# Mutating a minibinder against an archaeal metallo-beta-lactamase domain protein

Our starting design was a 65-residue minibinder, modelled lying strand against strand on a metallo-beta-lactamase domain-containing protein from a Candidatus Bathyarchaeota archaeon, possibly just one domain of it. Every structure and binding effect here was computed, not measured.

The target: MVKLKFMGGTHEVGRNAVLLDSGGANLLLDYGVKIGDKPKFPGHIRAKDVDGIIVSHAHLDHSGGVPQFYLREEKPTFATPVTIEVMRVLIRDMIKLSGYWLPFEYIEFESMLRHRKDLAYGEKVQLKNGGFSLLNAGQIPGSAMIDLKTVGKRILYT

The starting binder: QIVQHTIIIYSDPDDDDDDDDDVIENELDLDASGYYEDGDGIKIEKYTTEIDGKEYNVTRITVLN

Folding the sequences together gives this model.
């Protein structure tokens, strides 16, 4: 059984987040922010309930909330190297401009970077009940589709 | 409406698992029970396709704004 929870992004632009229970690992596919009067984040997820985070591309509506998971946890964040480089710019700028409203600081982003796993396109990551890789999505440099196999299913996050 | 992204699930119909057991929820729109399959910001389509002579069940989930 596969379980997908959409934690944001439906009927709105921004704060995209999908929590996937893959039958052996809880994977978070993006965790973005929606900019407005105050930044808004996807539905609350306890960091201890997430085994790994996969970022499809660097735009803040997919990546901007990810540092929130690094207050006390050391989970891996997977992304292409270019996505990571663009996140360094975008998240730093967001913290500089909006840091008063954010539930994390630059130190949490630095913690995420220390636990990151850079993936080349096509590089396989082994999971308990399968694995995943990143495929070239083509929209912006470094962007990826997530190709995941688990419990007899193939899941393509595009 | 604008498509934000799509999730596609392929499963083997010969596998004795049950695609109806898969759970798809929209957390921001959920009440206390958390049940949701189609509508408000998510479009779900189910069909079959054939890849290299083998039939697969497909669930296509489109996230809309």
């Amino acid at each position: 059984m596969v379980k997908l929870k959409f934690m944001g992004g439906t009927h709105e632009v921004g704060r995209n987040a999908v929590l996937l229970d893959s039958g052996g690992a809880n994977l978070l596919l993006d965790y973005g922010v929606k900019i407005g009067d105050k930044p808004k984040f996807p539905g609350h997820i306890r960091a201890k309930d997430v085994d790994g985070i996969i970022v499809s591309h660097a735009h803040l509506d997919h990546s901007g909330g990810v540092p929130q998971f690094y207050l006390r946890e050391e989970k891996p964040t997977f992304a292409t190297p270019v996505t990571i480089e663009v996140m360094r710019v975008l998240i730093r700028d967001m913290i500089k401009l909006s840091g008063y409203w954010l539930p994390f600081e630059y130190i949490e982003f630095e913690s995420m970077l220390r636990h990151r796993k850079d993936l080349a396109y096509g590089e396989k990551v082994q999971l308990k009940n399968g694995g995943f890789s990143l495929l070239n999505a083509g929209q912006i440099p470094g962007s990826a589709m997530i190709d995941l196999k688990t419990v007899g299913k193939r899941i393509l996050y595009t | 409406q604008i498509v934000q992204h799509t999730i596609i699930i392929y499963s083997d119909p010969d596998d004795d698992d049950d695609d109806d057991d898969d759970v798809i929820e929209n957390e921001l729109d959920l009440d206390a029970s958390g049940y949701y399959e189609d509508g408000d910001g998510i479009k779900i389509e189910k069909y079959t396709t054939e890849i290299d002579g083998k039939e697969y069940n497909v669930t296509r989930i489109t996230v809309l704004n």

The binder's first strand paired with target R154, L156 and T158, and its second with target V2 and L4. Binder I7, I24, I42, I61 and V63 gathered around target F6, while an acidic stretch reached target K153. Each mutant was built on the best design so far, the incumbent, and compared with it.

## 1. D19E, V23L and L64Q

Together, D19E, V23L and L64Q were predicted to be affinity-neutral. Loop residue 19 lost its salt bridge to target K153, and second-strand residue 23 stayed paired with target L4 but released V2. Fourth-strand Q64 kept the backbone bond to target H11, which needs no leucine side chain. We kept the starting design.

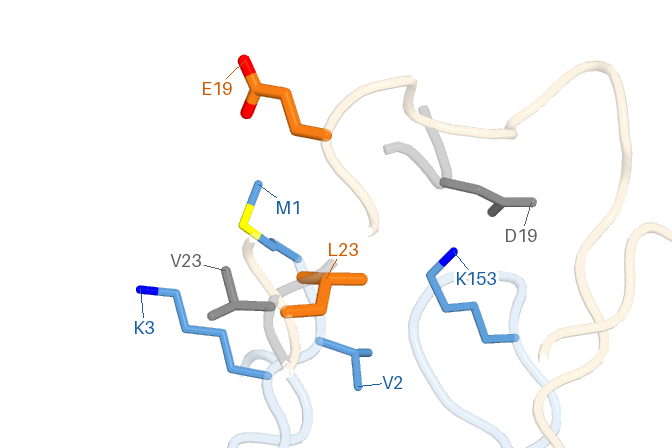
V23L and D19E near target M1, V2, K3 and K153, with old side chains gray, new ones orange and target residues blue. These views use one predicted model apiece and draw its polar contacts as dashes; the text goes by what most predictions agree on, which may be fewer bonds.

## 2. D21I, D22I and I24N

Following D21I, D22I and I24N, all in the second strand, predicted affinity increased. I21 left target M1 for K153. I22 gave up the aspartate's salt bridge to K153, rested against target M1 and K3, and paired with V2 and L4. N24 still touched target F6 and added hydrogen bonds to the L4 and F6 backbone.

The pairing had slid by one residue. Isoleucine suits strands better than aspartate, a plausible reason, though no mutation was isolated. This became the incumbent.

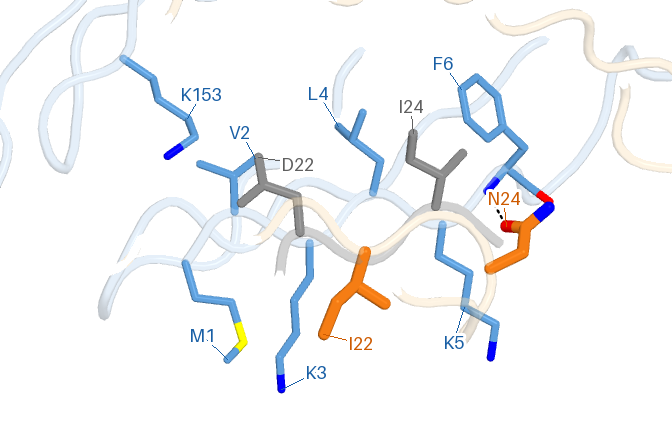
D22I and I24N beside target M1 through F6 and K153.

## 3. I8A and I42L

With I8A and I42L, modelled binding was essentially unaffected. First-strand A8 preserved the backbone pairing with target L156, and third-strand L42 covered target F6 and T10 as isoleucine had. Position 8 apparently needed little side chain. Neither mutation was kept.

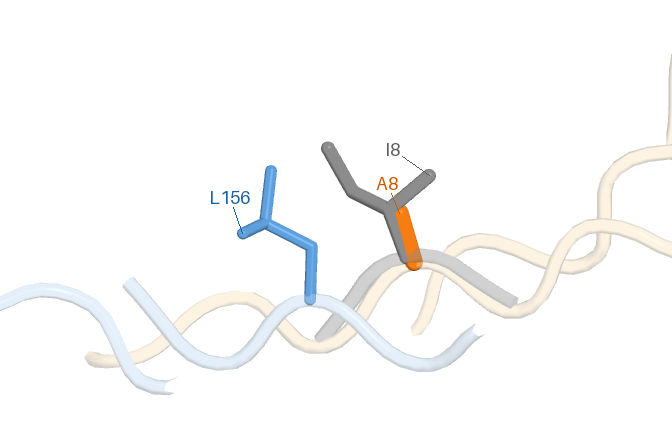
I8A opposite target L156.

## 4. I9V, D20E and L64M

I9V, D20E and L64M made no real difference to predicted complex formation. First-strand V9 retained target I155 but lost K153, and M64 only grazed the target's G9–E12 loop. Second-strand E20 added packing on target M1 and K3, a salt bridge to K3 and pairing with L4, while binder I22 and N24 lost hydrogen bonds. Gains and losses may have cancelled, and the incumbent stayed.

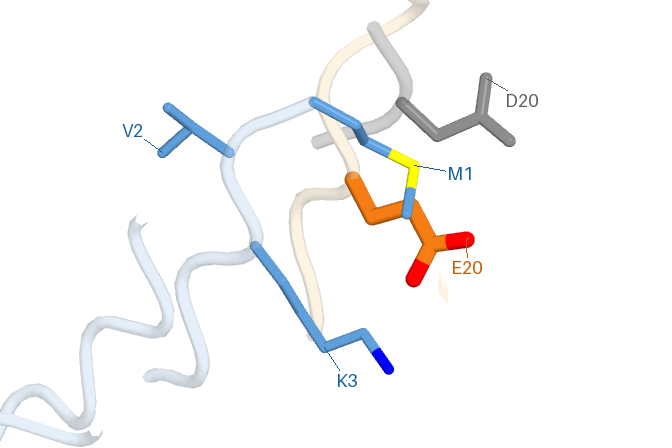
D20E near target M1, V2 and K3, with the old binder laid onto the new pose.

## 5. I7R and L64F

The I7R and L64F mutant was predicted to perform far worse than the incumbent and was discarded. It could not be placed reliably on the target. First-strand I7 had nestled against target F6, V18 and Y157, a hydrophobic patch where arginine's charge would probably be costly. Position 64 had accepted glutamine and methionine, but bulky phenylalanine could not be cleared of blame.

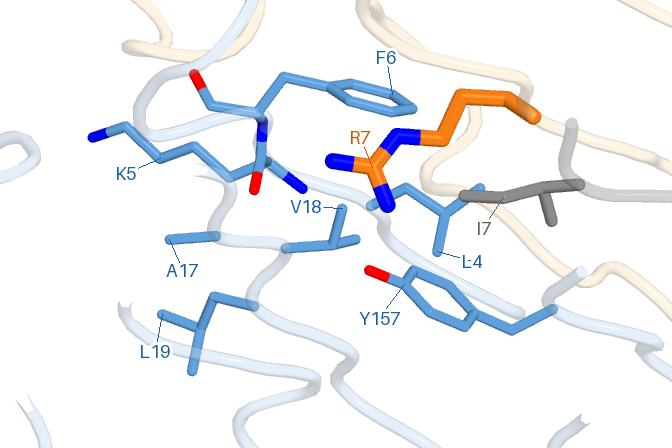
I7R near target L4, F6, V18 and Y157, with the variant laid onto the earlier design's pose.

## 6. N24M and I61W

Next came N24M and I61W, and predicted affinity worsened sharply. M24 stayed paired with target L4 but traded its packing and hydrogen bond at F6 for contact with K5. Fourth-strand W61 still touched target F6 and also reached L4. Tryptophan may have crowded the binder's core, but the contacts alone did not explain so large a drop. We kept neither.

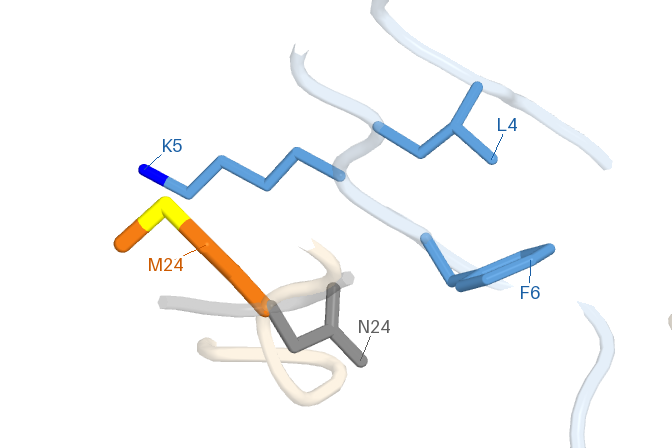
N24M alongside target L4, K5 and F6.

## 7. Q4I and D40A

Q4I and D40A came out affinity-neutral in the prediction. First-strand Q4 had hydrogen-bonded to the backbone of target G9, E12 and G14, which isoleucine's side chain cannot do. Loop residue A40 kept its backbone bond to target T10 and added another to H11. Either that compensated or the glutamine mattered little. The incumbent stood.

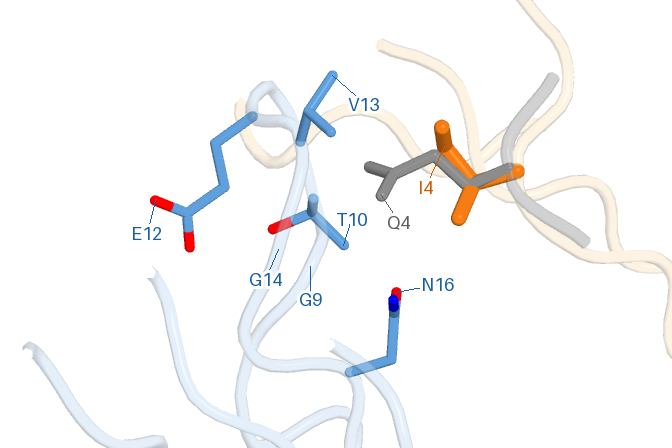
Q4I beside target G9, E12, G14 and N16.

## 8. G41P and I42L

After G41P and I42L, predicted affinity was maintained. Proline, which lacks an amide hydrogen, replaced this loop's backbone bond to target H11 with packing against T10 and H11. L42 held target F6 but lost T10. The exchange looked roughly even and was not carried forward.

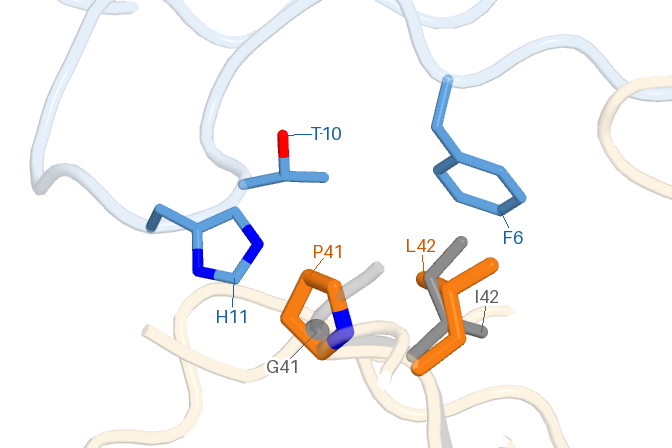
G41P and I42L with target F6, T10 and H11.

## 9. H5Y and N65Q

With H5Y and N65Q, modelled binding improved. First-strand H5 had touched only target Y157, whereas tyrosine spread across F6, N16, V18 and Y157. Terminal Q65 met target V13 just as asparagine had, and binder D12 gained pairing with target G152. A larger ring covering mostly hydrophobic surface was the likelier contributor, though it was not tested alone. This became the incumbent.

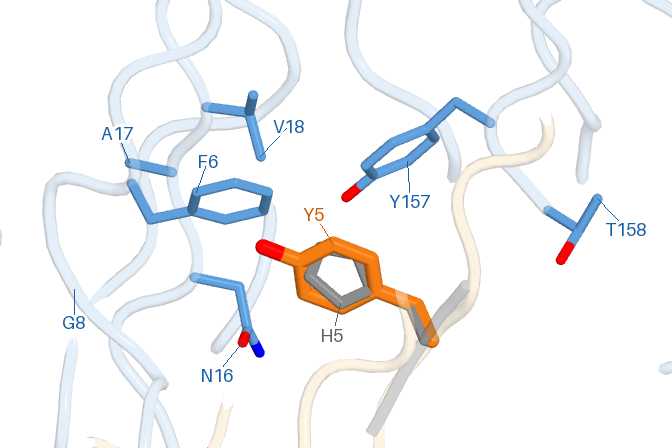
H5Y among target F6, N16, V18 and Y157.

## 10. S11H, D18N and I21K

For S11H, D18N and I21K, the predicted consequence was a loss of binding. First-strand H11 gained a hydrogen bond and packing with target K153. However, loop residue 18 lost its hold on target V151 and its backbone bond to K153, and K21 abandoned the isoleucine's contact with K153. Binder D20 and I22 came unpaired from target V2. Making the binder more positive beside a target lysine may have loosened this region, and we kept the incumbent.

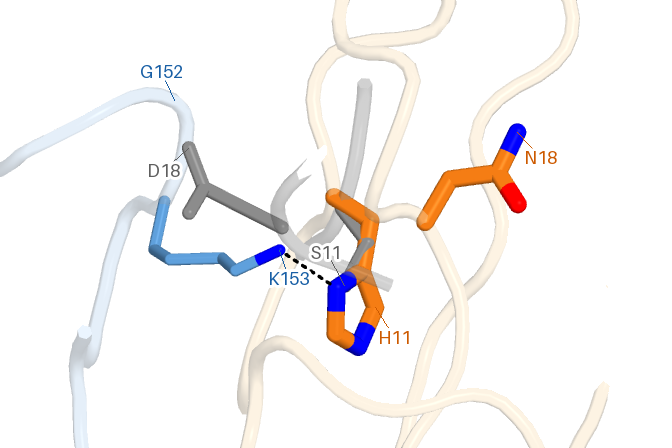
D18N and S11H near target G152 and K153, with the old binder laid onto the new pose.

## 11. Y5R, N24H and I61E

The Y5R, N24H and I61E mutant fared far worse than the incumbent in the prediction, with no trustworthy placement, and was dropped. All three original residues had touched target F6. Bringing charges to that nonpolar ring probably hurt, and histidine may not have reproduced N24's hydrogen bonding. Their separate shares remained unknown.

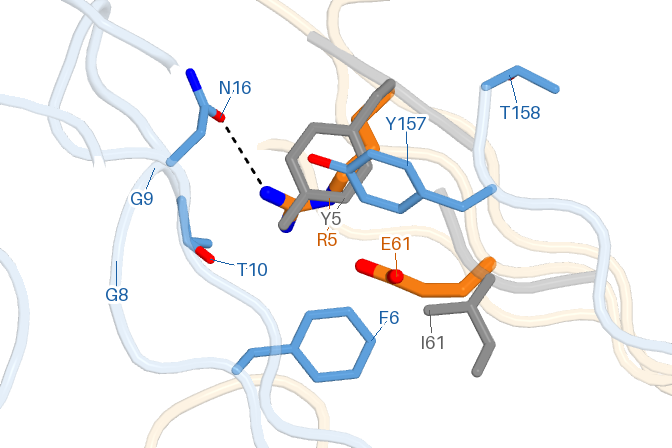
Y5R and I61E around target F6, N16 and Y157.

## 12. I8D and Y10V

We then saw I8D and Y10V, and predicted affinity worsened. Both first-strand residues kept their backbone pairing, with target L156 and R154 respectively, but valine lost the tyrosine's packing on R154. Binder D12 and I21 also released target G152 and K153, although binder D17 gained a salt bridge to K153. An aromatic ring can lie along an arginine, so its removal was a plausible cause. The incumbent remained.

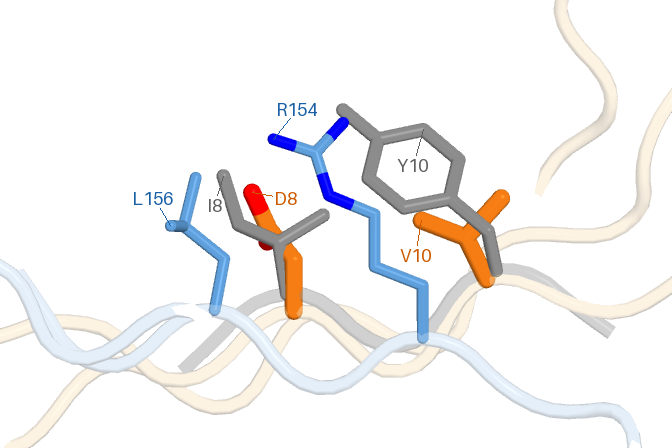
Y10V and I8D opposite target R154 and L156.

## 13. T6S and I61Q

T6S and I61Q were predicted to be strongly affinity-reducing, left no dependable model of the complex, and were rejected. First-strand T6 had bonded to target T158 through its backbone, which serine could also do, albeit with less preference for strands. Glutamine put a polar group where I61 had met target F6. Suspicion fell on position 61, since every mutant altering it had fared badly, though always with other mutations.

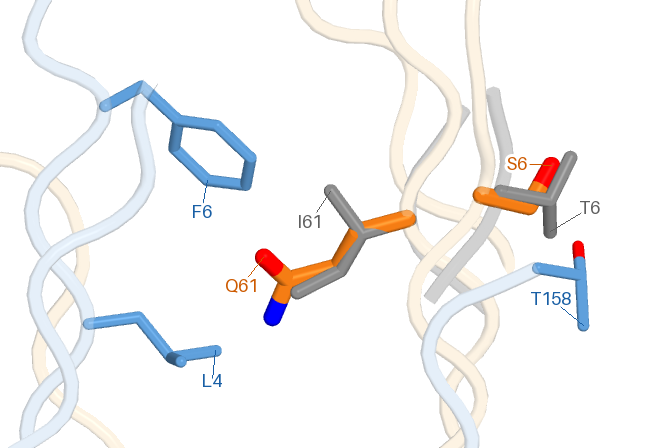
T6S and I61Q near target L4, F6 and T158.

## 14. I8D, V23I and E25D

Following I8D, V23I and E25D, predicted affinity held about level. D8 still paired with target L156, I23 still touched target F6, and loop residue D25 preserved the salt bridge to target K5. Aspartate's tolerance at position 8 pointed toward Y10V as the trouble in mutant 12. None was retained.

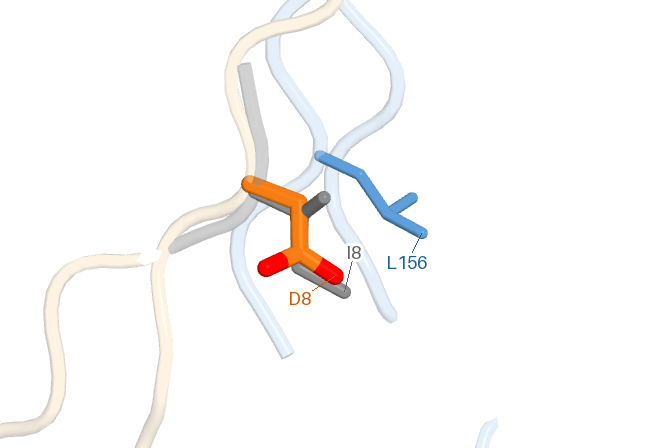
I8D next to target L156.

## 15. D19E and D20V

With D19E and D20V, predicted binding improved. Residue 19, previously just brushing target K153, now lay against target M1 and took over the pairing with V2 from residue 20. V20 rested against K153 instead.

The second strand had shifted again, with binder I21 pairing to target V2 and L4, and binder V23 to target L4 and F6. Strand-friendly valine may have encouraged this, since D19E had brought no gain in mutant 1, although its background differed. This became the incumbent.

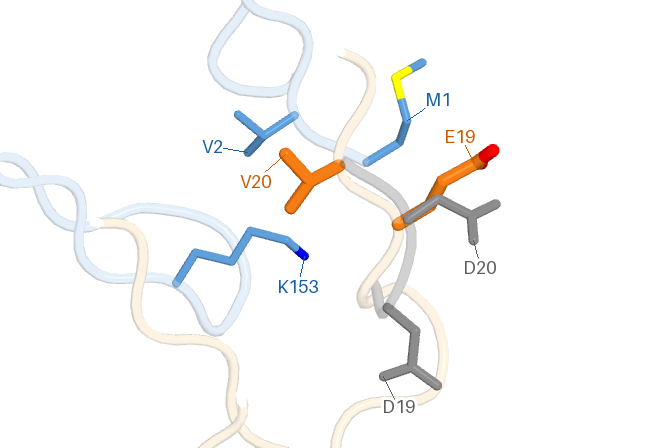
D19E and D20V beside target M1, V2 and K153.

## 16. Y5L and E25D

Y5L and E25D left predicted complex formation about unchanged. Leucine retained only target Y157 from the tyrosine's footprint. D25 exchanged pairing with target F6 and contact with M7 for a salt bridge to K5, and binder D15 gained a salt bridge to target K153. These may have compensated, but evidently tyrosine was not indispensable. The incumbent stayed.

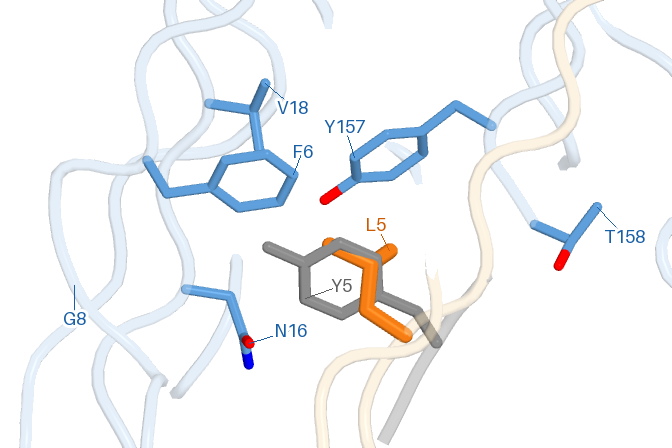
Y5L facing target F6, N16, V18 and Y157.

## 17. Y10P, V23L and E25D

The Y10P, V23L and E25D mutant was predicted to perform far below the incumbent, had no credible docked arrangement, and was discarded. Y10 had paired with and lain against target R154, while V23 and E25 had paired along target L4 and F6. V23L and E25D had each appeared in neutral mutants, making proline the prime suspect: it removes both the ring and a backbone hydrogen-bond donor.

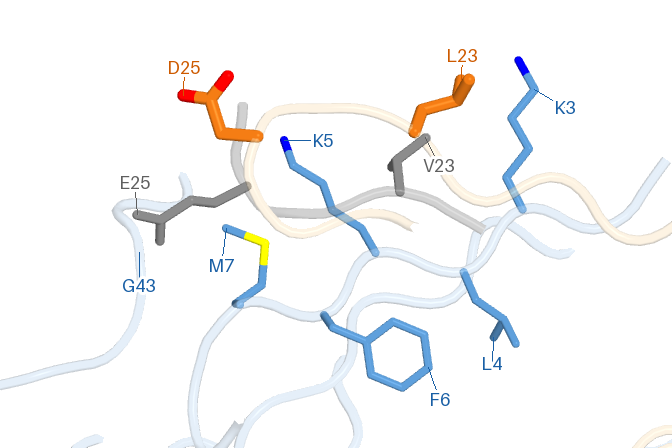
V23L and E25D along target K3 through M7.

## What this target wants

The overall best was mutant 15, carrying H5Y, D19E, D20V, D21I, D22I, I24N and N65Q. It was predicted to bind far better than the start, with a confidently modelled interface.

Its sequence: QIVQYTIIIYSDPDDDDDEVIIVNENELDLDASGYYEDGDGIKIEKYTTEIDGKEYNVTRITVLQ

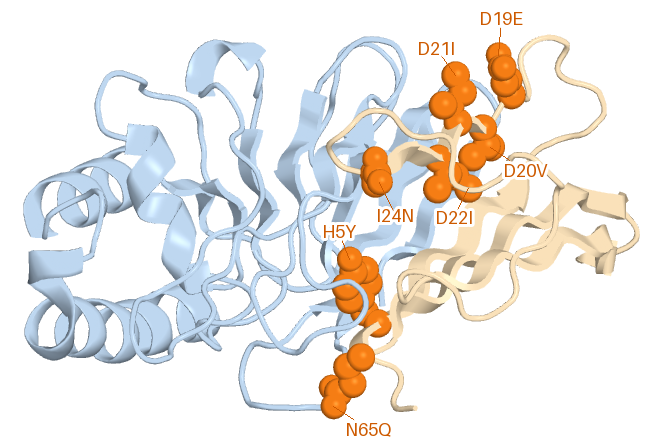
The final complex, with the target pale blue, the binder pale orange and side chains differing from the start as orange spheres.

The predictions favored backbone pairing on both sides: binder positions 6, 8 and 10 with target T158, L156 and R154, and binder 19, 21, 23 and 25 with target V2, L4 and F6. Valine and isoleucine at binder 20–22 were preferred to the original aspartates, with nearby acidic residues available for the target's lysines.

They also favored hydrophobic side chains around target F6, from binder 7, 22, 42, 61 and 63, with tyrosine or leucine at 5, and tyrosine at 10 against target R154. Binder positions 4, 8, 40, 41 and 64 tolerated some variety.

Since mutations always came in groups, the warnings remain inferences. The predictions argued against charges beside target F6, polar or oversized residues at binder 61, added positive charge near target K153, and proline within a paired strand.